Antibody variants against a Streptomyces peptidase inhibitor

The target is a peptidase inhibitor from Streptomyces, or possibly one domain of it. The site spans several strands and their neighbouring loops, with charged, polar and hydrophobic side chains.

Target sequence: MRRSLTTLAMLSATGLAAVGLAPSASAAPKAAPNCPTTYFCIYSGKDYTGWRCMWATPAIPDTIGCGFIRSGLNVASAANSTSNTKTIYTGKSYEGRIGSVKNGTAGNLAGNYQIRSFR

The binder is an antibody Fv, which starts as: VH: QVQLQQSGPRLVRPSQTLSLTCAISGDSVSNDEYTWSWIRQSPSRGLEWLGRTYYDDGWSNDYAVSVKSRITVNPDTSRNQFTLQLNSVTPEDTALYYCARLGDPINGNLLAFDYWGQGTLVTVSS VL: QSALTQPASVSGSPGQSITISCTGTSSDIGRFDLVSWYQQHPDKAPKVLLYEVNKRPSGVSSRFSGSKSGNTASLTISGLQAEDQADYHCSSLARSSPGVFGGGTKLTVL

Predicted starting complex, target first:
Amino acid sequence: MRRSLTTLAMLSATGLAAVGLAPSASAAPKAAPNCPTTYFCIYSGKDYTGWRCMWATPAIPDTIGCGFIRSGLNVASAANSTSNTKTIYTGKSYEGRIGSVKNGTAGNLAGNYQIRSFR
Amino acid sequence: QVQLQQSGPRLVRPSQTLSLTCAISGDSVSNDEYTWSWIRQSPSRGLEWLGRTYYDDGWSNDYAVSVKSRITVNPDTSRNQFTLQLNSVTPEDTALYYCARLGDPINGNLLAFDYWGQGTLVTVSS
Amino acid sequence: QSALTQPASVSGSPGQSITISCTGTSSDIGRFDLVSWYQQHPDKAPKVLLYEVNKRPSGVSSRFSGSKSGNTASLTISGLQAEDQADYHCSSLARSSPGVFGGGTKLTVL
Repeated sequence: MRRSLTTLAMLSATGLAAVGLAPSASAAPKAAPNCPTTYFCIYSGKDYTGWRCMWATPAIPDTIGCGFIRSGLNVASAANSTSNTKTIYTGKSYEGRIGSVKNGTAGNLAGNYQIRSFR
Repeated sequence: QVQLQQSGPRLVRPSQTLSLTCAISGDSVSNDEYTWSWIRQSPSRGLEWLGRTYYDDGWSNDYAVSVKSRITVNPDTSRNQFTLQLNSVTPEDTALYYCARLGDPINGNLLAFDYWGQGTLVTVSS
Repeated sequence: QSALTQPASVSGSPGQSITISCTGTSSDIGRFDLVSWYQQHPDKAPKVLLYEVNKRPSGVSSRFSGSKSGNTASLTISGLQAEDQADYHCSSLARSSPGVFGGGTKLTVL
């Protein structure tokens, strides 16, 4: 009902949607079916379900623009359809490294926390 | 079975560099599912995380603010080990030093230090 | 910087239940389930007892349990036994990489 469309609506007016001119040549494969190439995606549900936020920007110092983060939900899965490993942090401004998501990979996140920055 | 075996001098003079080595068996220091840490323990400060090395599309480090100006942690892939160097030591650096492993969450690994070295008591004194 | 706060010591008699507290902030305990507990016997390295607040690694007795309320995590040992006499450390991965430790608690079994 509100799983995927609200996330798209929340991000449609942002510069993230405008970054659709990502490097298109040999684009990285999708790490999950619903994580487009050149994007890093986080999900409120396991197995790439629930609310989704995504970014083509290489580094985000504060994910508060993501609706489910602002609503207080944790991140249950992530997918990295970019060409670079993404380091994920529980704090803003790259504080509290919890792990990384290799390029072209996706998975469920152990623990119960938010991703408040990544690079 | 993963095992961490420590080695290094147990006595270091003030202002010198403390150097320790952690040899890994049953896993690889370049295994990108884990990070490799040094932790020390003293009566006055308890357990204190110092720093780590890990492989994430190249080698990276994280260091505790309290020691970041003096610490280096390096991998040695050919010997499957990692080292601690702590420069300009004082008697306040006297502690029991451990190496330990921590898993990344996305691979379902345990989010705690699951394997520890045996510990090396290092005394800093004249 | 503030460490996680634990009582310096606790004691109990065999068969009793005891609880060791670990108090931090919303940024290291309250908002996140990233607390671990380590048991350390004399002259031994710490050994993970609990992780992610209340999960037990394989081989750890169900007498050890964990919980969290607000900014305080708790380790509970039920059916206290002599071999439980050890130091206990809490840790959080939520603040600074890869986290912070409490000051430790010495458990004495009477």

H: and L: mark the binder's heavy and light chains, and target residues have no prefix. Numbering is sequential along each chain. All structures and outcomes are computed rather than measured, so every verdict on binding is a prediction. Each round mutates the template, the best design so far, and is compared with it.

1. Q: Could H:I106L in CDR-H3 cost the binder some of its grip? A: No, the predicted grip stays about the same. Leucine lies against V101, G107 and L109 just as isoleucine does, suggesting that this hydrophobic patch accepts either shape. The template is unchanged.

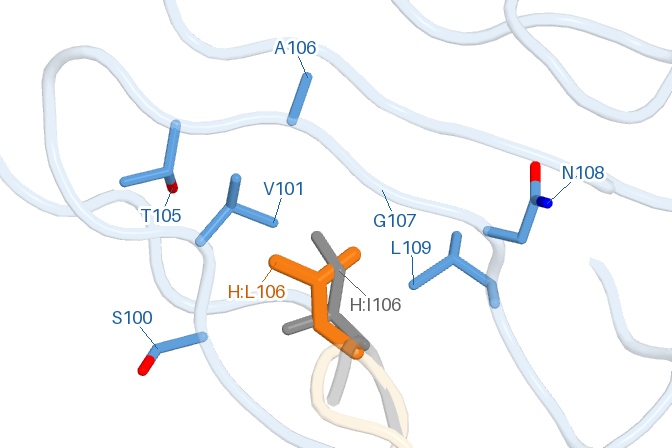
H:I106L, with the old side chain gray, the new one orange, and target residues including V101, G107 and L109 blue. These views use one predicted model apiece and draw its polar contacts as dashes; the text follows the consensus of the predictions, so the two can differ.

2. Q: How do H:G58R and H:S60D in CDR-H2 change binding? A: They boost predicted binding. Neither position has a steady target contact before or after, so the contacts do not explain the gain, and neither new charge can take sole credit. Both mutations enter the template.

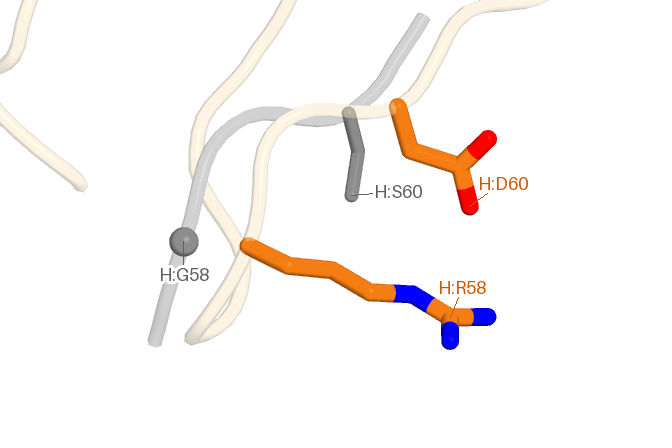
H:G58R and H:S60D, with no target residue close enough to draw.

3. Q: What's H:D104L in CDR-H3 likely to do to binding? A: Likely diminish it greatly. The aspartate forms a salt bridge with R97, rests against G99 and hydrogen-bonds to S100. Leucine's side chain can make none of those polar bonds, a plausible cause, though the mutant cannot be placed reliably on the target. The aspartate stays.

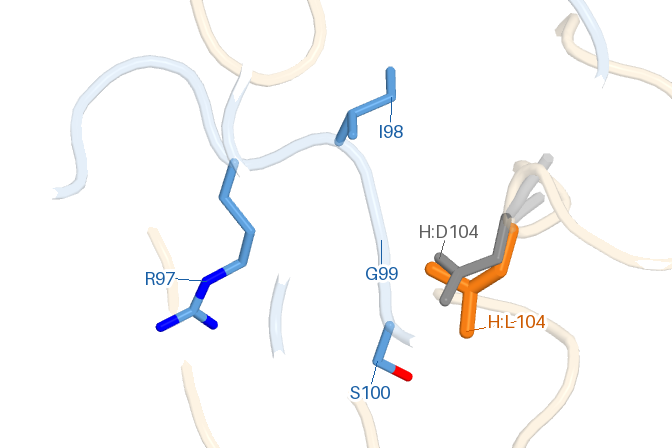
H:D104L beside target R97, I98, G99 and S100.

4. Q: Does L:R31Y in CDR-L1 impair binding? A: No, predicted binding improves greatly. Arginine hydrogen-bonds to Q114, whereas tyrosine only grazes N112. The benefit may be indirect: H:D56 now meets T87, L:F32 meets T90, and H:D32 trades contact with K102 for a backbone hydrogen bond to S100. The mutation joins the template.

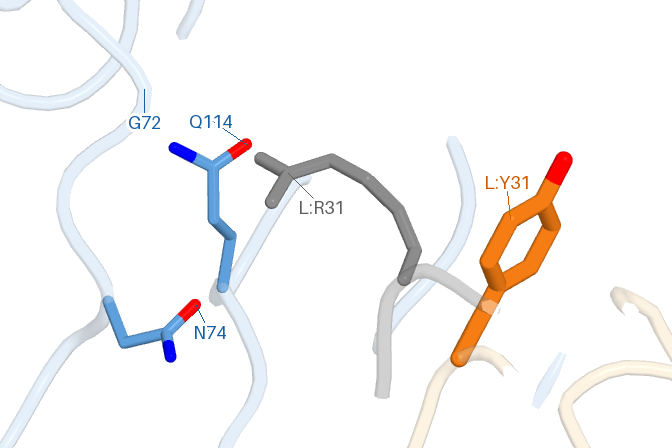
L:R31Y with target G72, N74 and Q114.

5. Q: Could H:P105L in CDR-H3 cost the binder some grip? A: Yes, the modelled grip loosens. Leucine keeps I98 and L109 and reaches I88 and G99, but gives up proline's contacts with A110 and Y113, including a backbone hydrogen bond to A110. Its bulk may push the loop out of position. Proline stays.

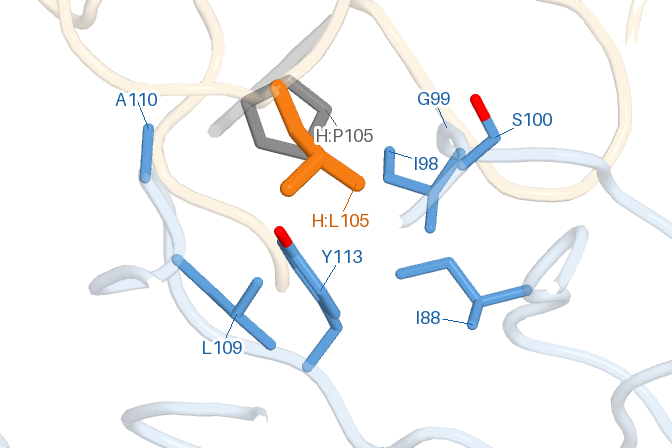
H:P105L among target I88, I98, L109, A110 and Y113.

6. Q: How does H:L111G in CDR-H3 change binding? A: It boosts predicted binding. Glycine loses leucine's contact with A110, and H:D104 and H:P105 shed some contacts too. However, H:N107 now lies against G107 and hydrogen-bonds to the backbone of A106 and N108. Glycine's flexibility may let the loop settle along this strand. This variant becomes the template.

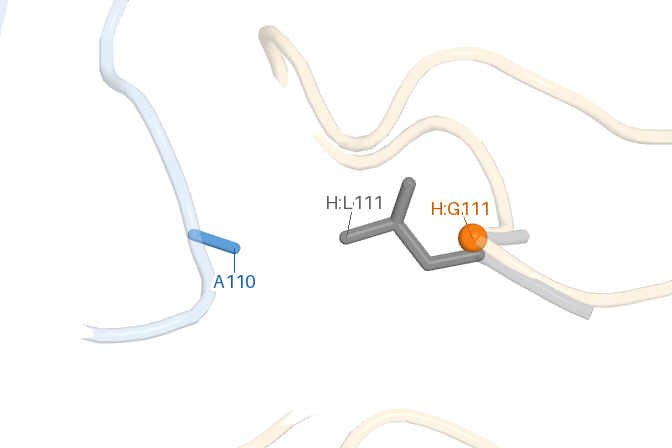
H:L111G beside target A110.

7. Q: What's H:D60V in CDR-H2 likely to do to binding? A: Likely diminish it. In the current template, the aspartate forms a salt bridge with R119, while valine finds no steady partner. Losing the charge pair probably contributes, and H:R52 also loses its hydrogen bond to the R97 backbone. The template stands.

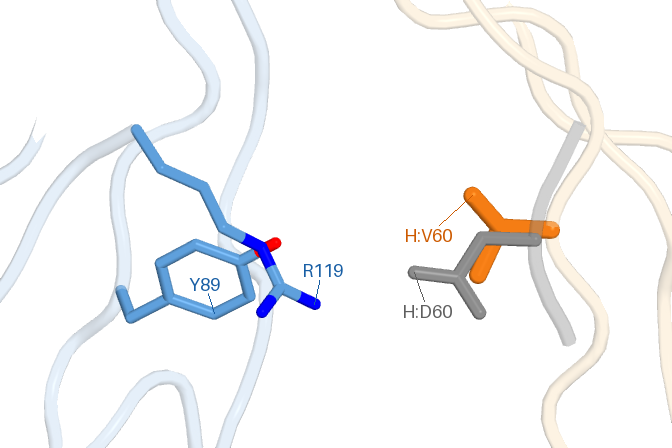
H:D60V with target Y89 and R119.

8. Q: Does H:D56H in CDR-H2 impair binding? A: Yes, predicted binding is severely impaired. Aspartate hydrogen-bonds to T87 and S100 and pairs with the charge of R97. Histidine keeps only S100, and neighbouring H:D57 loses contacts with T85. The larger, mostly neutral ring seems a poor fit for this polar network. The mutation is dropped.

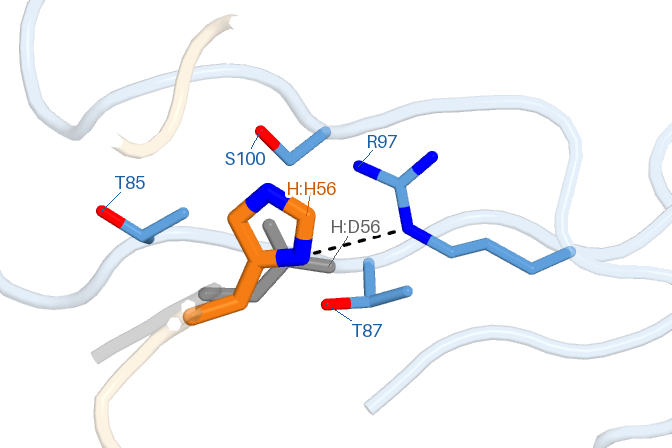
H:D56H among target T85, T87, R97 and S100.

9. Q: Could H:D56I with H:R58Q, both in CDR-H2, cost the binder some grip? A: Yes, the predicted grip loosens sharply. Isoleucine touches T85 and S100 but makes none of aspartate's polar bonds. Glutamine loses the hydrogen bond to Y89 and the contact with R119 that arginine now makes. Either loss could matter, and neither mutation is kept.

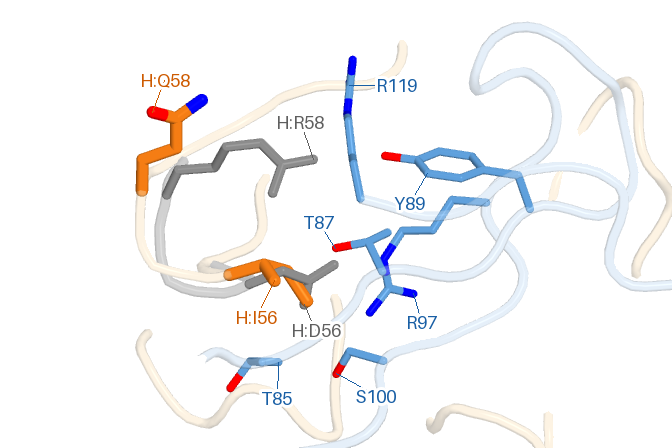
H:D56I and H:R58Q with target T85, T87, Y89, R97, S100 and R119.

10. Q: How do H:R52N in CDR-H2 and H:P105V in CDR-H3 change binding? A: They erode predicted binding severely. Asparagine removes a positive charge near R97, but also the hydrogen bond to its backbone. Valine retains proline's contacts and adds a backbone bond to I98, while H:N107 loses contacts with G107 and N108. The two mutations' effects cannot be separated, and the template stands.

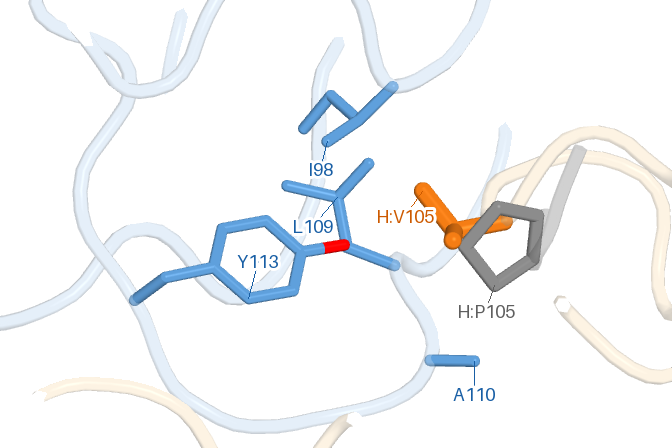
H:P105V with target I98, L109, A110 and Y113.

11. Q: What are L:F32L in CDR-L1 and L:R95T in CDR-L3 likely to do to binding? A: Likely little or nothing. Leucine keeps phenylalanine's contact with Y113 but loses T90. Threonine hydrogen-bonds to T90, where arginine only skims the T90 to G96 stretch. Loss and gain may cancel, or both may be minor. Neither mutation is kept.

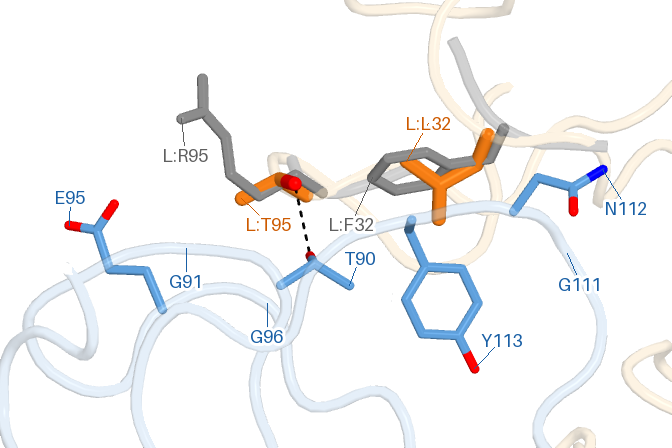
L:F32L and L:R95T near target T90, G91, E95, G96 and Y113.

12. Q: Does H:D60I in CDR-H2 impair binding? A: Yes, computed binding is severely impaired. Like valine, isoleucine forfeits the R119 salt bridge and makes no steady contact. Here H:D56 also lets go of S100, which may explain the steeper fall despite new contacts from CDR-H1 to T85 and K102. The aspartate stays.

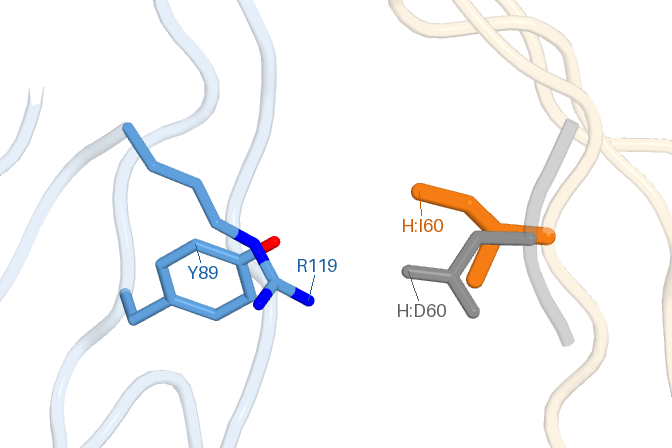
H:D60I with target Y89 and R119.

13. Q: Could H:P105A with H:N107D, both in CDR-H3, cost the binder some grip? A: Yes, the modelled grip loosens. Alanine preserves proline's contacts and adds a backbone bond to I98. Aspartate merely brushes G107 and N108, without asparagine's hydrogen bonds. Its side chain lacks a hydrogen-bond donor, a plausible cause, but the pairing leaves this unproven. Both are dropped.

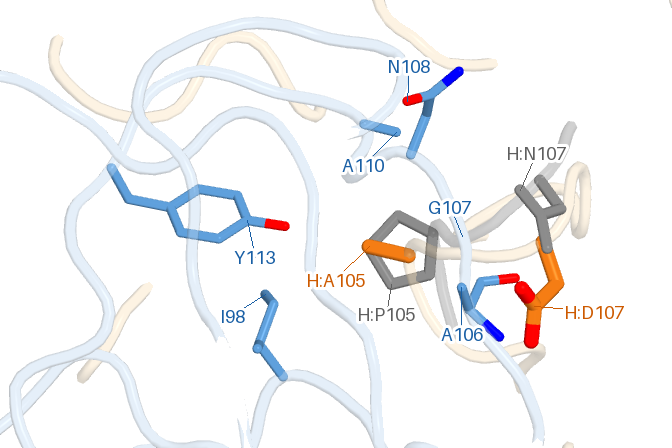
H:P105A and H:N107D with target I98, A106, G107, N108 and A110.

14. Q: Briefly, how do L:F32W and L:D33E in CDR-L1 change binding? A: They leave predicted binding about as it is. Tryptophan covers T90 and Y113 as phenylalanine does. Glutamate exchanges a hydrogen bond to N112 for packing against G111 and N112. These target loops appear to tolerate larger side chains of similar chemistry. The template is unchanged.

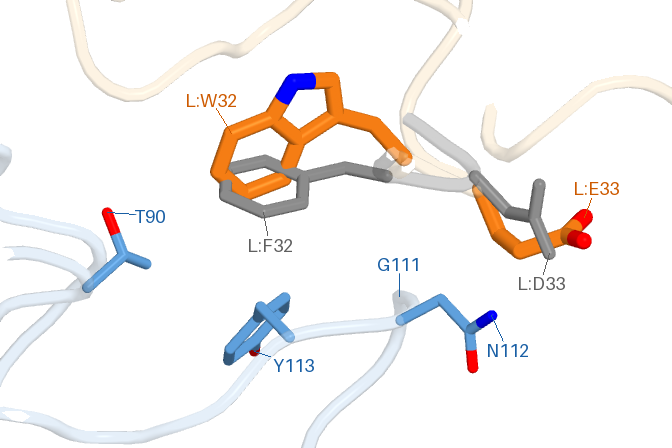
L:F32W and L:D33E beside target T90, G111, N112 and Y113.

15. Q: What's L:R95K in CDR-L3 likely to do to binding? A: Likely nothing much. Lysine rests against G91, replacing arginine's faint contacts with T90, G91, E95 and G96. The charge is conserved, and the position seems peripheral. The template keeps arginine.

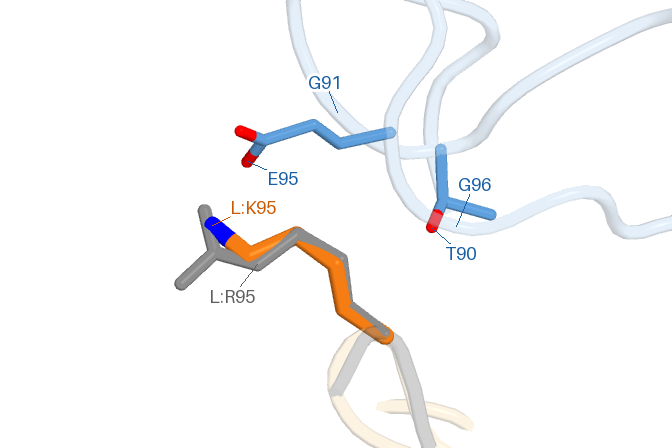
L:R95K near target T90, G91, E95 and G96.

16. Q: Does H:D56E in CDR-H2 impair binding? A: Yes, predicted binding is severely impaired. Glutamate keeps the R97 salt bridge and the T87 hydrogen bond, but loses the hydrogen bond to S100, while H:R52 loses its bond to the R97 backbone. Charge alone appears insufficient, and one extra methylene may distort the network. The template stands.

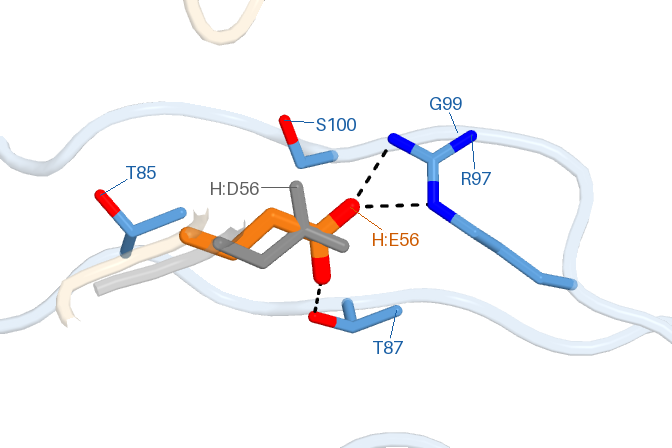
H:D56E among target T85, T87, R97, G99 and S100.

The best design overall is the template from round 6. It carries H:G58R, H:S60D, H:L111G and L:R31Y, and is predicted to bind far better than the start, with a confidently modelled interface.

Final sequence: VH: QVQLQQSGPRLVRPSQTLSLTCAISGDSVSNDEYTWSWIRQSPSRGLEWLGRTYYDDRWDNDYAVSVKSRITVNPDTSRNQFTLQLNSVTPEDTALYYCARLGDPINGNLGAFDYWGQGTLVTVSS VL: QSALTQPASVSGSPGQSITISCTGTSSDIGYFDLVSWYQQHPDKAPKVLLYEVNKRPSGVSSRFSGSKSGNTASLTISGLQAEDQADYHCSSLARSSPGVFGGGTKLTVL

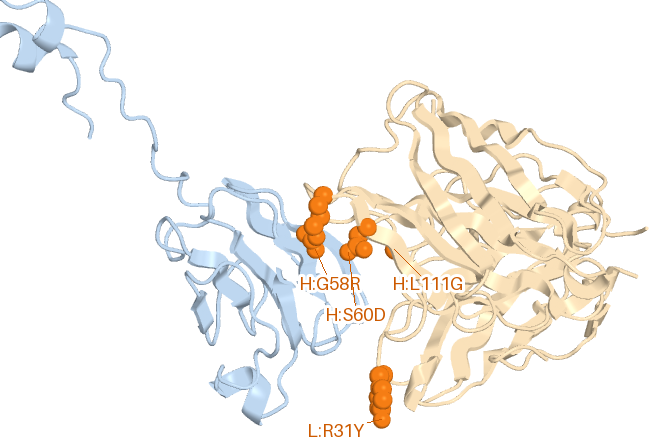
The whole final complex, with the target pale blue, the binder pale orange and side chains that differ from the start as orange spheres.

The predictions favor aspartates facing the target's arginines: H:D56 and H:D104 at R97 and S100, and H:D60 at R119. They disfavor hydrophobic replacements at these positions, and even glutamate at H:56. They also support keeping H:R52 and H:R58, though both are changed only alongside other mutations.

In CDR-H3, the models favor proline over leucine at H:105, an aliphatic side chain at H:106 against L109, and glycine at H:111. Asparagine at H:107 appears to suit the backbone from A106 to N108, although no round isolates it. On the light chain, they strongly favor tyrosine over arginine at L:31, while the substitutions tried at L:32, L:33 and L:95 make little predicted difference.